Designing a minibinder against a Burkholderia acyl carrier protein

The target is an acyl carrier protein from the Burkholderia cepacia complex, and the binder is a helical protein of 88 residues.

Target sequence: MQPVTDHEPADQTRTALEGQIITALAGILDCDAETLSPIGRFDELGLDSLTSFRFAARLEEQLGTAIDVEWLYDYPTPGDLAAFLCTQC

Starting binder: SIEEDLELQRRFVERIFRGRDRRRIRRGLRRFFDFLYLLAELARREGSSALEIVRRYVEELREYMYRELGEEIMDEFEEDFERILRAL

Folding the sequences together gives this model.
């Protein structure tokens, strides 16, 4: 990801990341992305310790940046994680 | 597959230890052991070949973690290693 030279509106970037997170999550959970809420907790949506590693790896592929599995605990919803990832730009 | 999941684990293990504070490392290790317990369950369904692969990985990881984290932290997780090895 190119470093942010000017901040685009943070909510537009966050919304895009949120969608990418939900897409990755849907792939791991083998469900329709439309059934996943950005405010739903990963563990309530069905992630366990095994699939959390698979999800993090998938997200790394999609975003092209390193993902720490511990972030899934610190930022436990797609919305929370997207907001955090925006700060890492 | 078991091998693919172990490769993922190997990658994230290396990342957890690099340049991180001790509290985050300990928390990451708890997730790591949770992962291994679930993987052992899958390996049991596949058979003794898969269990042997996971056992070998766990033993290699134990040695690697001793080198990277030292005895103090590893003593905290010795019971977890023993529990997982008994399950395999």
């Amino acid at each position: 990801m190119q470093p942010v030279t000017d901040h685009e509106p943070a909510d537009q970037t966050r919304t895009a990341l949120e969608g990418q997170i939900i897409t990755a999550l849907a792939g791991i959970l083998d469900c329709d992305a439309e059934t996943l809420s950005p405010i739903g907790r990963f563990d309530e949506l069905g992630l366990d310790s095994l699939t959390s590693f698979r999800f993090a790896a998938r997200l790394e592929e999609q975003l092209g940046t390193a993902i720490d599995v511990e972030w899934l605990y610190d930022y436990p919803t797609p919305g929370d994680l997207a907001a955090f990832l925006c700060t890492q730009c | 597959s078991i091998e693919e999941d172990l490769e993922l684990q190997r990658r994230f293990v290396e990342r957890i230890f690099r340049g991180r504070d001790r509290r985050r490392i300990r928390r990451g290790l708890r997730r790591f052991f949770d992962f291994l317990y679930l993987l052992a369950e899958l390996a049991r369904r596949e058979g003794s070949s898969a269990l042997e692969i996971v056992r070998r990985y766990v033993e290699e990881l134990r040695e690697y973690m001793y080198r990277e984290l030292g005895e103090e932290i590893m003593d905290e997780f010795e019971e977890d290693f023993e529990r997982i090895l008994r399950a395999l």

The target's site has a nonpolar patch, including L50, F53, A56, A57 and V69, bordered by Y73, basic R54 and acidic D48, E60, D68, E70 and D74. The binder's first two helices lie against it. All structures and outcomes here come from computation and have not been verified by measurement.

Each mutant is made from the running best and compared with it. Replacements are always in the binder, and the contact partners named are the target's.

What do G28A, R31L and L42I do to the starting design? In helix 2, G28 grazes target E70, R31 forms a salt bridge with E70 and leans on Y73, and L42 skims L50.

Prediction: The mutant is expected to be a stronger binder and becomes the running best. L31 rests against E70 and Y73, while binder R24 takes up a salt bridge with E70. A28 has no lasting contact, and I42 still skims L50. Leucine may suit the aromatic Y73, but the credit cannot be assigned to any one replacement.

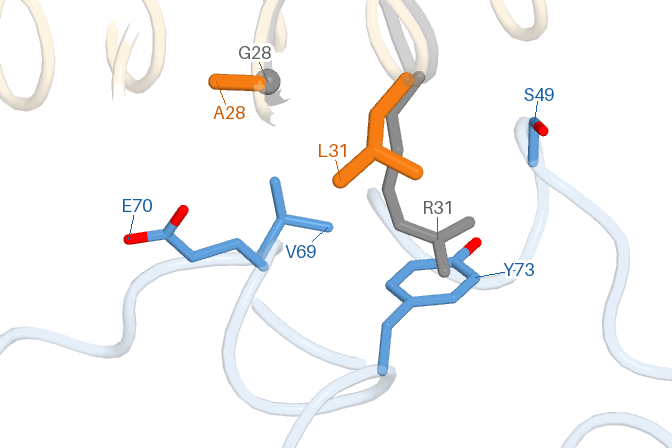
R31L and G28A near target V69, E70 and Y73, with old side chains in gray, new ones in orange and target residues in blue. Only one of the repeated predictions is pictured each time, with dashes for its possible hydrogen bonds; the text counts only contacts that most of the models share.

How does F12L fare? F12, in helix 1, sits against target F53 and A56.

Prediction: The modelled interaction gets weaker, so F12 stays. L12 keeps F53 but trades A56 for V69. The smaller side chain probably covers this nonpolar surface less well than a ring.

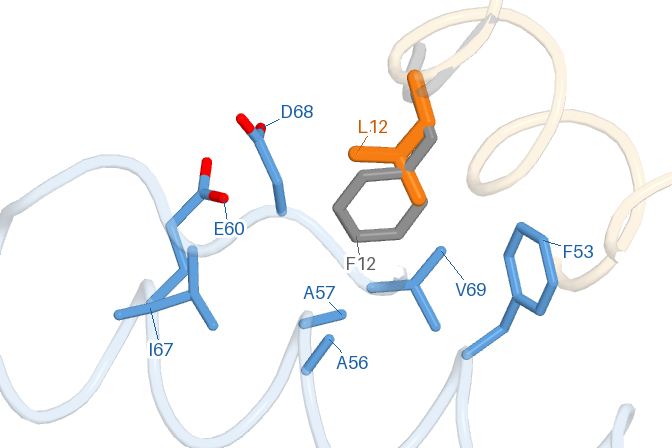
F12L beside target F53, A56 and V69.

What follows from Q9R, F12K and R24K? Q9 touches target F53, F12 touches F53 and A56, and R24 pairs with D68 and E70.

Prediction: The combination is predicted to be severely damaging and is dropped. No reliable bound arrangement emerges. Placing positive charges against a nonpolar patch is a plausible cause, though R24K may also contribute.

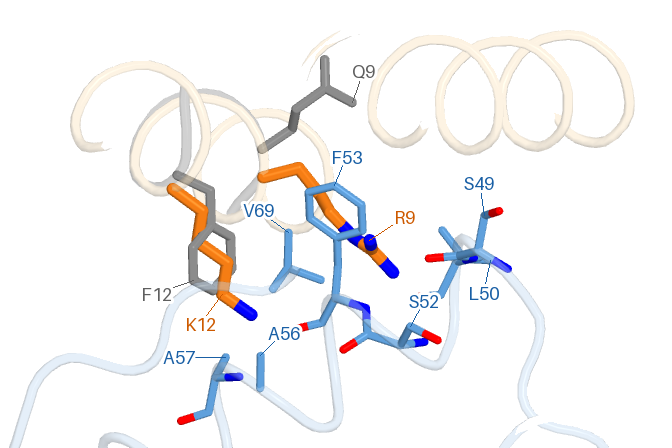
F12K and Q9R near target F53, A56 and V69, with the mutant overlaid on the earlier design's pose.

What about Q9Y, R15A and R24K? Q9 meets target F53, and R24 pairs with D68 and E70. R15 forms salt bridges with E60 and D68, touches A66 and hydrogen-bonds to the I67 backbone.

Prediction: A much weaker binder is expected, with its placement again uncertain, and the running best stands. Alanine cannot supply R15's polar network, which may explain much of the loss. However, this mutant shares R24K with the previous one and also alters position 9.

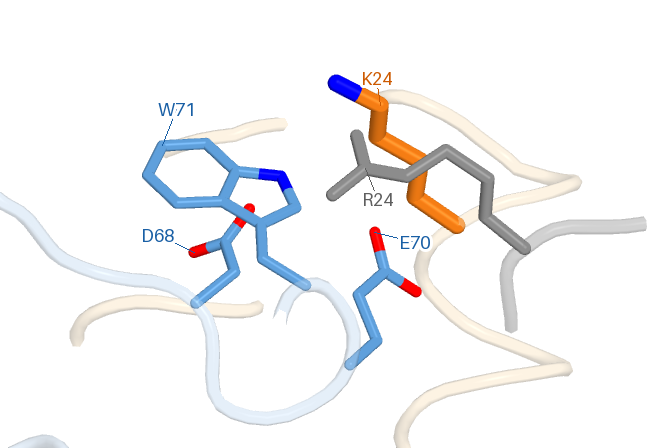
R24K beside target D68, E70 and W71.

How does the binder respond to Q9L, R27I and L38Y? Q9 contacts target F53, R27 makes a salt bridge with D74, and L38 nestles against D48, S49 and L50.

Prediction: These replacements are expected to reduce affinity sharply and are not kept. L9 still meets F53, I27 lies against E70 and Y73, and binder R23 takes over D74. Y38 retains only L50, so its ring may fit poorly there, although no cause is isolated.

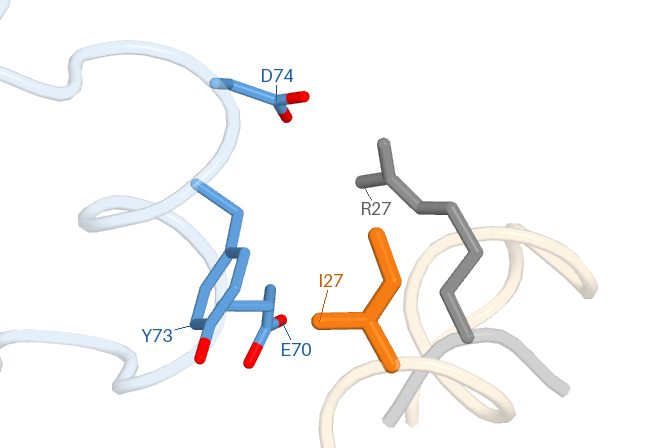
R27I beside target E70, Y73 and D74.

What is the effect of R24H, D34H and L38R? R24 pairs with target D68 and E70, D34 brushes S49, and L38 covers D48, S49 and L50.

Prediction: The set is predicted to be damaging and is discarded. R38 gains a salt bridge with D48 and keeps L50, while H34 still brushes S49. H24 has only a hydrogen bond to E70. Histidine, shorter and mostly neutral, is probably a poor substitute for arginine between acidic residues.

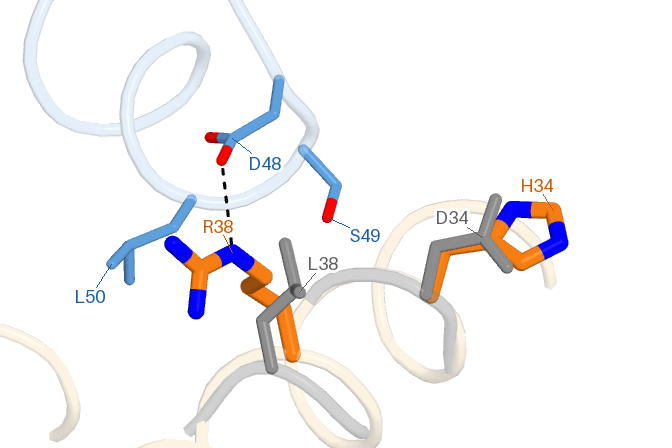
L38R and D34H near target D48, S49 and L50.

What does L8I do alone? L8, in helix 1, lies against target R54 and A57.

Prediction: This replacement is expected to enhance affinity and joins the running best. I8 contacts F53 and A57, and binder L31 now reaches F53 too. Isoleucine branches closer to the backbone than leucine, which seems to give a better fit around the target's ring.

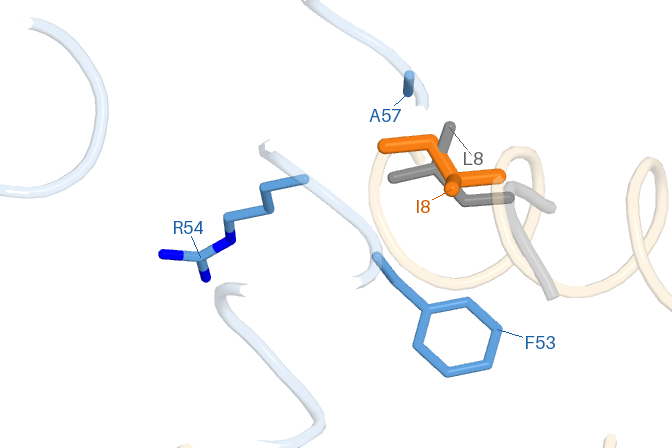
L8I beside target F53, R54 and A57.

What happens with I8L and F12W? I8 touches target F53 and A57, and F12 touches F53 and A56.

Prediction: The modelled interaction gets far weaker, and neither replacement is kept. L8 returns to R54 and A57, W12 meets F53 and V69, and binder R15 loses its hydrogen bond to the I67 backbone. Undoing L8I presumably costs something, and bulky tryptophan may also displace the neighbouring R15.

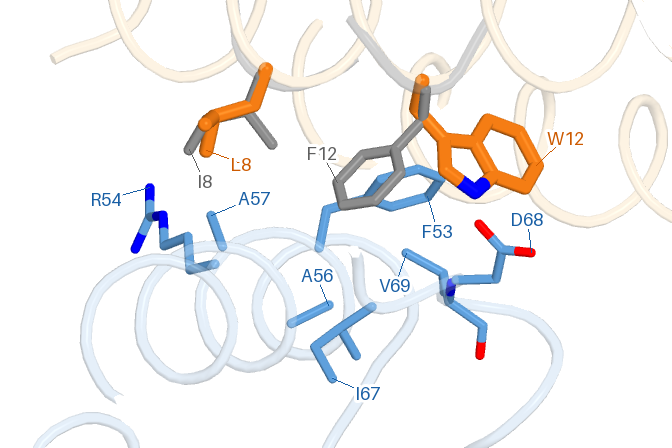
F12W and I8L near target F53, R54, A57 and V69.

How do F12L and L38I fare together? F12 rests on target F53 and A56, and L38 on D48, S49 and L50.

Prediction: The pair is predicted to be tolerated, with about the same result, so the running best is unchanged. L12 again meets F53 and V69, and I38 keeps leucine's partners. F12L was unfavorable before, so L38I or the presence of I8 may offset it. The contacts do not show how.

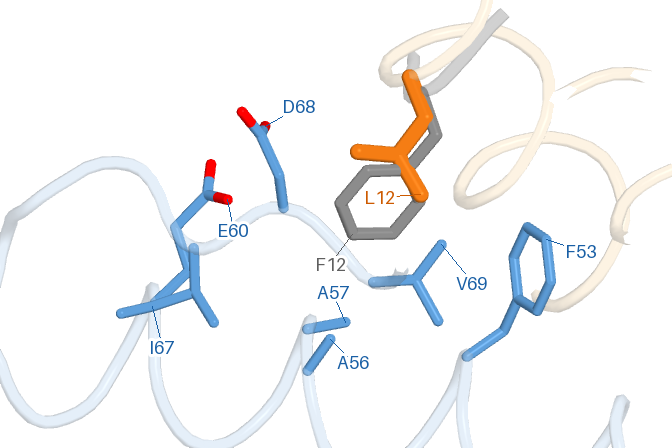
F12L near target F53, A56 and V69.

What does L38P do? L38, in helix 2, contacts target D48, S49 and L50.

Prediction: A weaker binder is expected, so L38 remains. P38 only grazes L50. Proline has little reach and lacks the backbone NH that a helix uses for hydrogen bonding, so it likely gives up contact and may distort the helix.

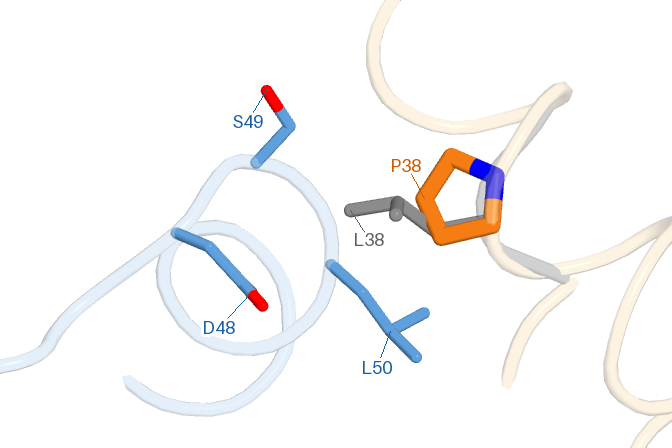
L38P beside target D48, S49 and L50.

What comes of R27Y and F35T? R27 pairs with target D74, and F35 lies across S49, L50 and F53.

Prediction: Affinity is expected to stay about level, and the mutant is not carried forward. Y27 leans on E70 and Y73, while binder R24 switches from D68 to D74. T35 hydrogen-bonds with S49 and still touches L50 and F53. These new contacts may make up for the lost ones.

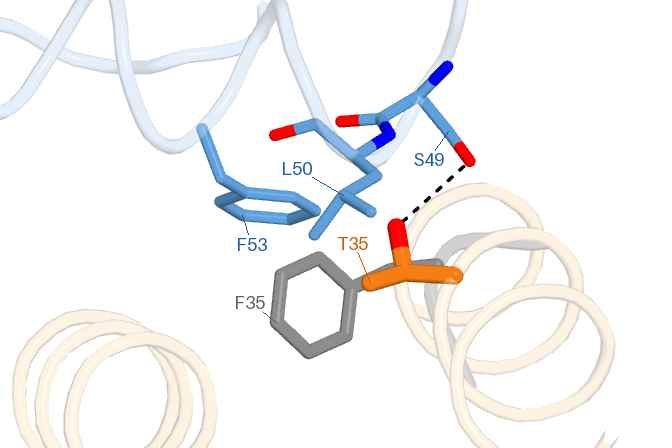
F35T beside target S49, L50 and F53.

How do R15K and L38F affect the interface? R15 engages target E60, A66, D68 and the I67 backbone, while L38 meets D48, S49 and L50.

Prediction: The pair is expected to reduce affinity and is set aside. K15 keeps E60 and I67 but loses A66 and D68, and F38 loses S49. Arginine's broad charged group can probably span partners that lysine cannot, though the ring at 38 may share the blame.

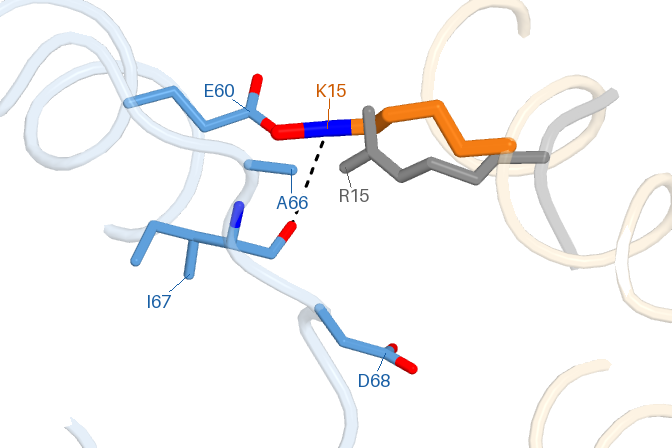
R15K near target E60, A66, I67 and D68.

What is the result of Q9V? Q9, in helix 1, touches target F53.

Prediction: The replacement is predicted to be damaging, and Q9 is retained. V9 also touches F53, so the contacts do not explain the loss. Valine's lower preference for helices is one possibility.

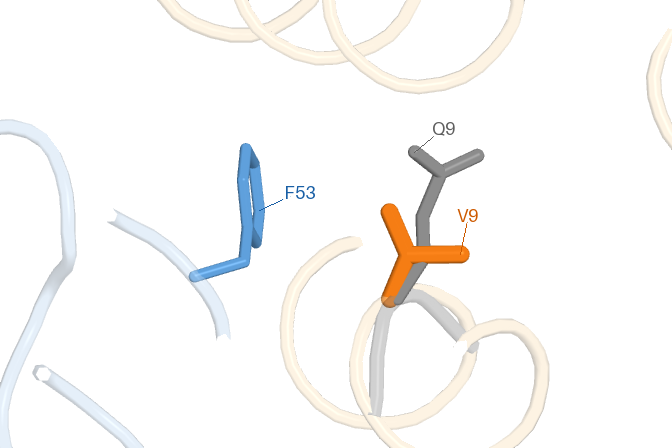
Q9V beside target F53.

What do I16V and Y64L do? I16, in helix 1, brushes target E70, and Y64, in helix 3, has no stable contact with the target.

Prediction: Together they are predicted to be advantageous, and both enter the running best. Neither new side chain keeps in contact with the target. The benefit may come from how the binder's own helices fit together, but the interface offers no direct explanation.

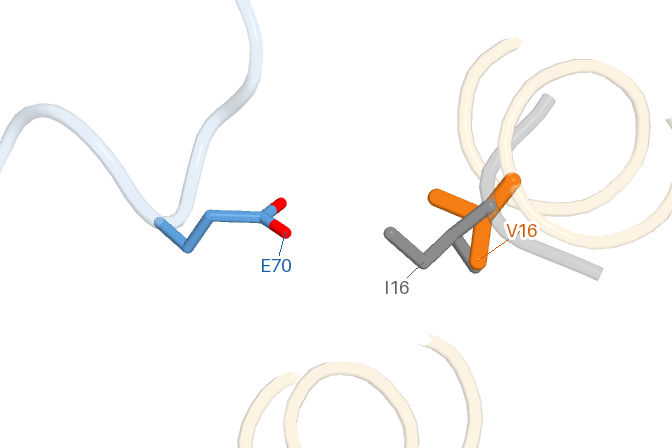
I16V near target E70.

What follows from I8L, F32L and F35L? In the updated running best, I8 contacts target F53, R54 and A57, F32 contacts F53, and F35 contacts L50 and F53.

Prediction: The mutant is expected to be a far weaker binder and is dropped. L8 and L32 both lose F53, as does binder Q9, while L35 touches S49, L50 and F53. The cluster around F53 probably loosens. Since threonine at 35 was tolerated alongside R27Y, losing that ring need not be the cause.

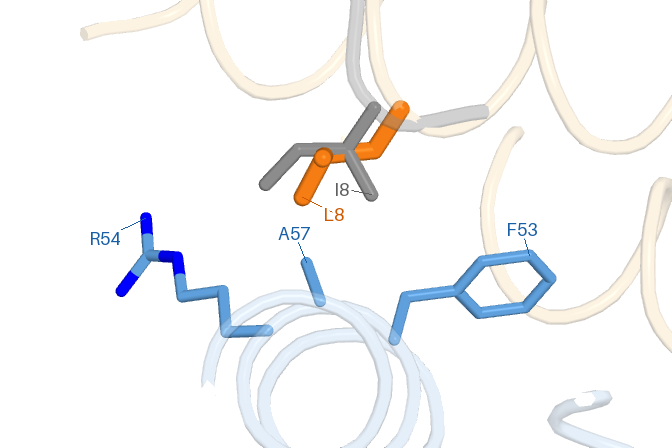
I8L beside target F53, R54 and A57.

How do L61S and L69V fare? Both leucines belong to the binder's helix 3, and neither makes sustained contact with the target.

Prediction: The modelled interaction gets much weaker, so both leucines stay. The new residues also lack target contacts, yet binder I8 loses R54 and binder F32 loses F53. Smaller side chains, one of them polar, may undermine the core that positions the binding helices.

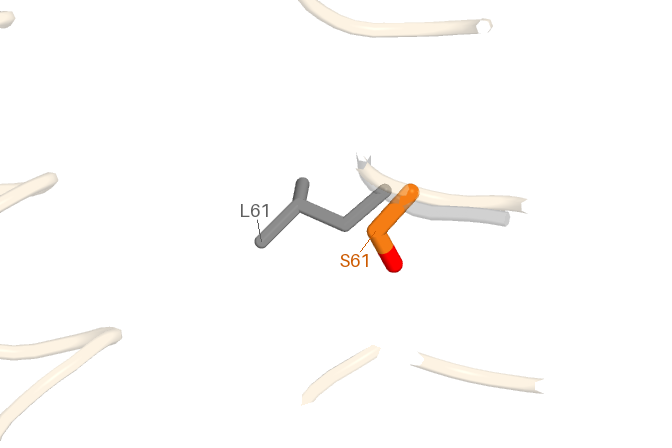
L61S, with no target residue close enough to be drawn.

What happens with F12Y, R27K and F32L? F12 rests against target F53, A56 and A57, R27 pairs with D74, and F32 touches F53.

Prediction: The set is predicted to be highly damaging and is not adopted. Y12 keeps F53 but leaves the alanines for D68 and V69, and hydrogen-bonds to E70. K27 preserves the D74 salt bridge, while L32 loses the target. Tyrosine's hydroxyl may draw the ring away from the nonpolar patch, and F32L may add to the loss.

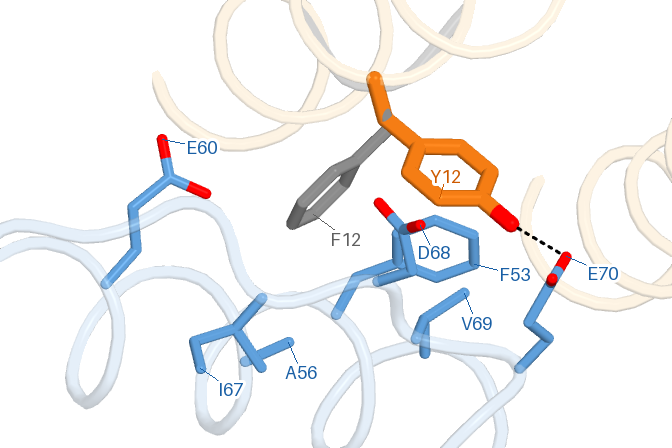
F12Y near target F53, A56, D68, V69 and E70.

The best design overall carries L8I, I16V, G28A, R31L, L42I and Y64L. It is expected to be a much stronger binder than the starting design, and its interface is modelled with confidence.

Final binder: SIEEDLEIQRRFVERVFRGRDRRRIRRALRLFFDFLYLLAEIARREGSSALEIVRRYVEELRELMYRELGEEIMDEFEEDFERILRAL

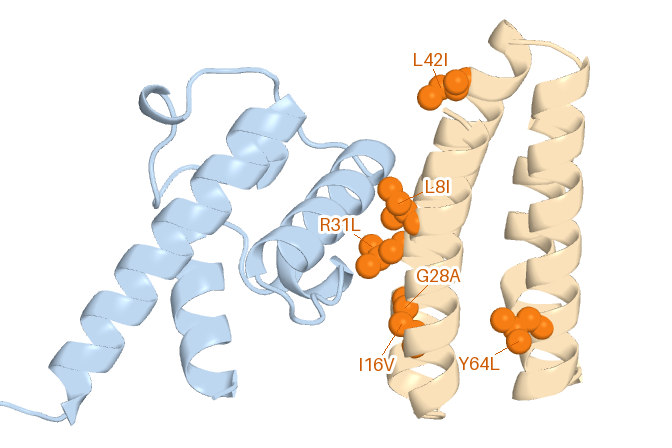
The whole final complex, with the target in pale blue, the binder in pale orange and side chains that differ from the start as orange spheres.

The predictions favor a close, largely nonpolar fit around target F53, made by binder I8, Q9, F12, L31, F32 and F35. Single replacements support isoleucine over leucine at 8, glutamine over valine at 9 and, depending on context, phenylalanine over leucine at 12. Near target L50, leucine or possibly isoleucine suits position 38.

At the rim, they favor complementary charges: binder R11 and R15 against target E60, R15 and R24 against D68, R24 against E70, R27 against D74, and D5 against R54. Positions 27 and 35 appear more flexible, accepting tyrosine and threonine together.

Proline at 38 is best avoided. On the less direct evidence of combined replacements, the predictions also disfavor charged or larger residues at 12, rings or arginine at 38, leucine at 32, and giving up arginine at 15 or 24. Behind the interface, they favor keeping binder L61 and L69, which probably hold the binding helices in place.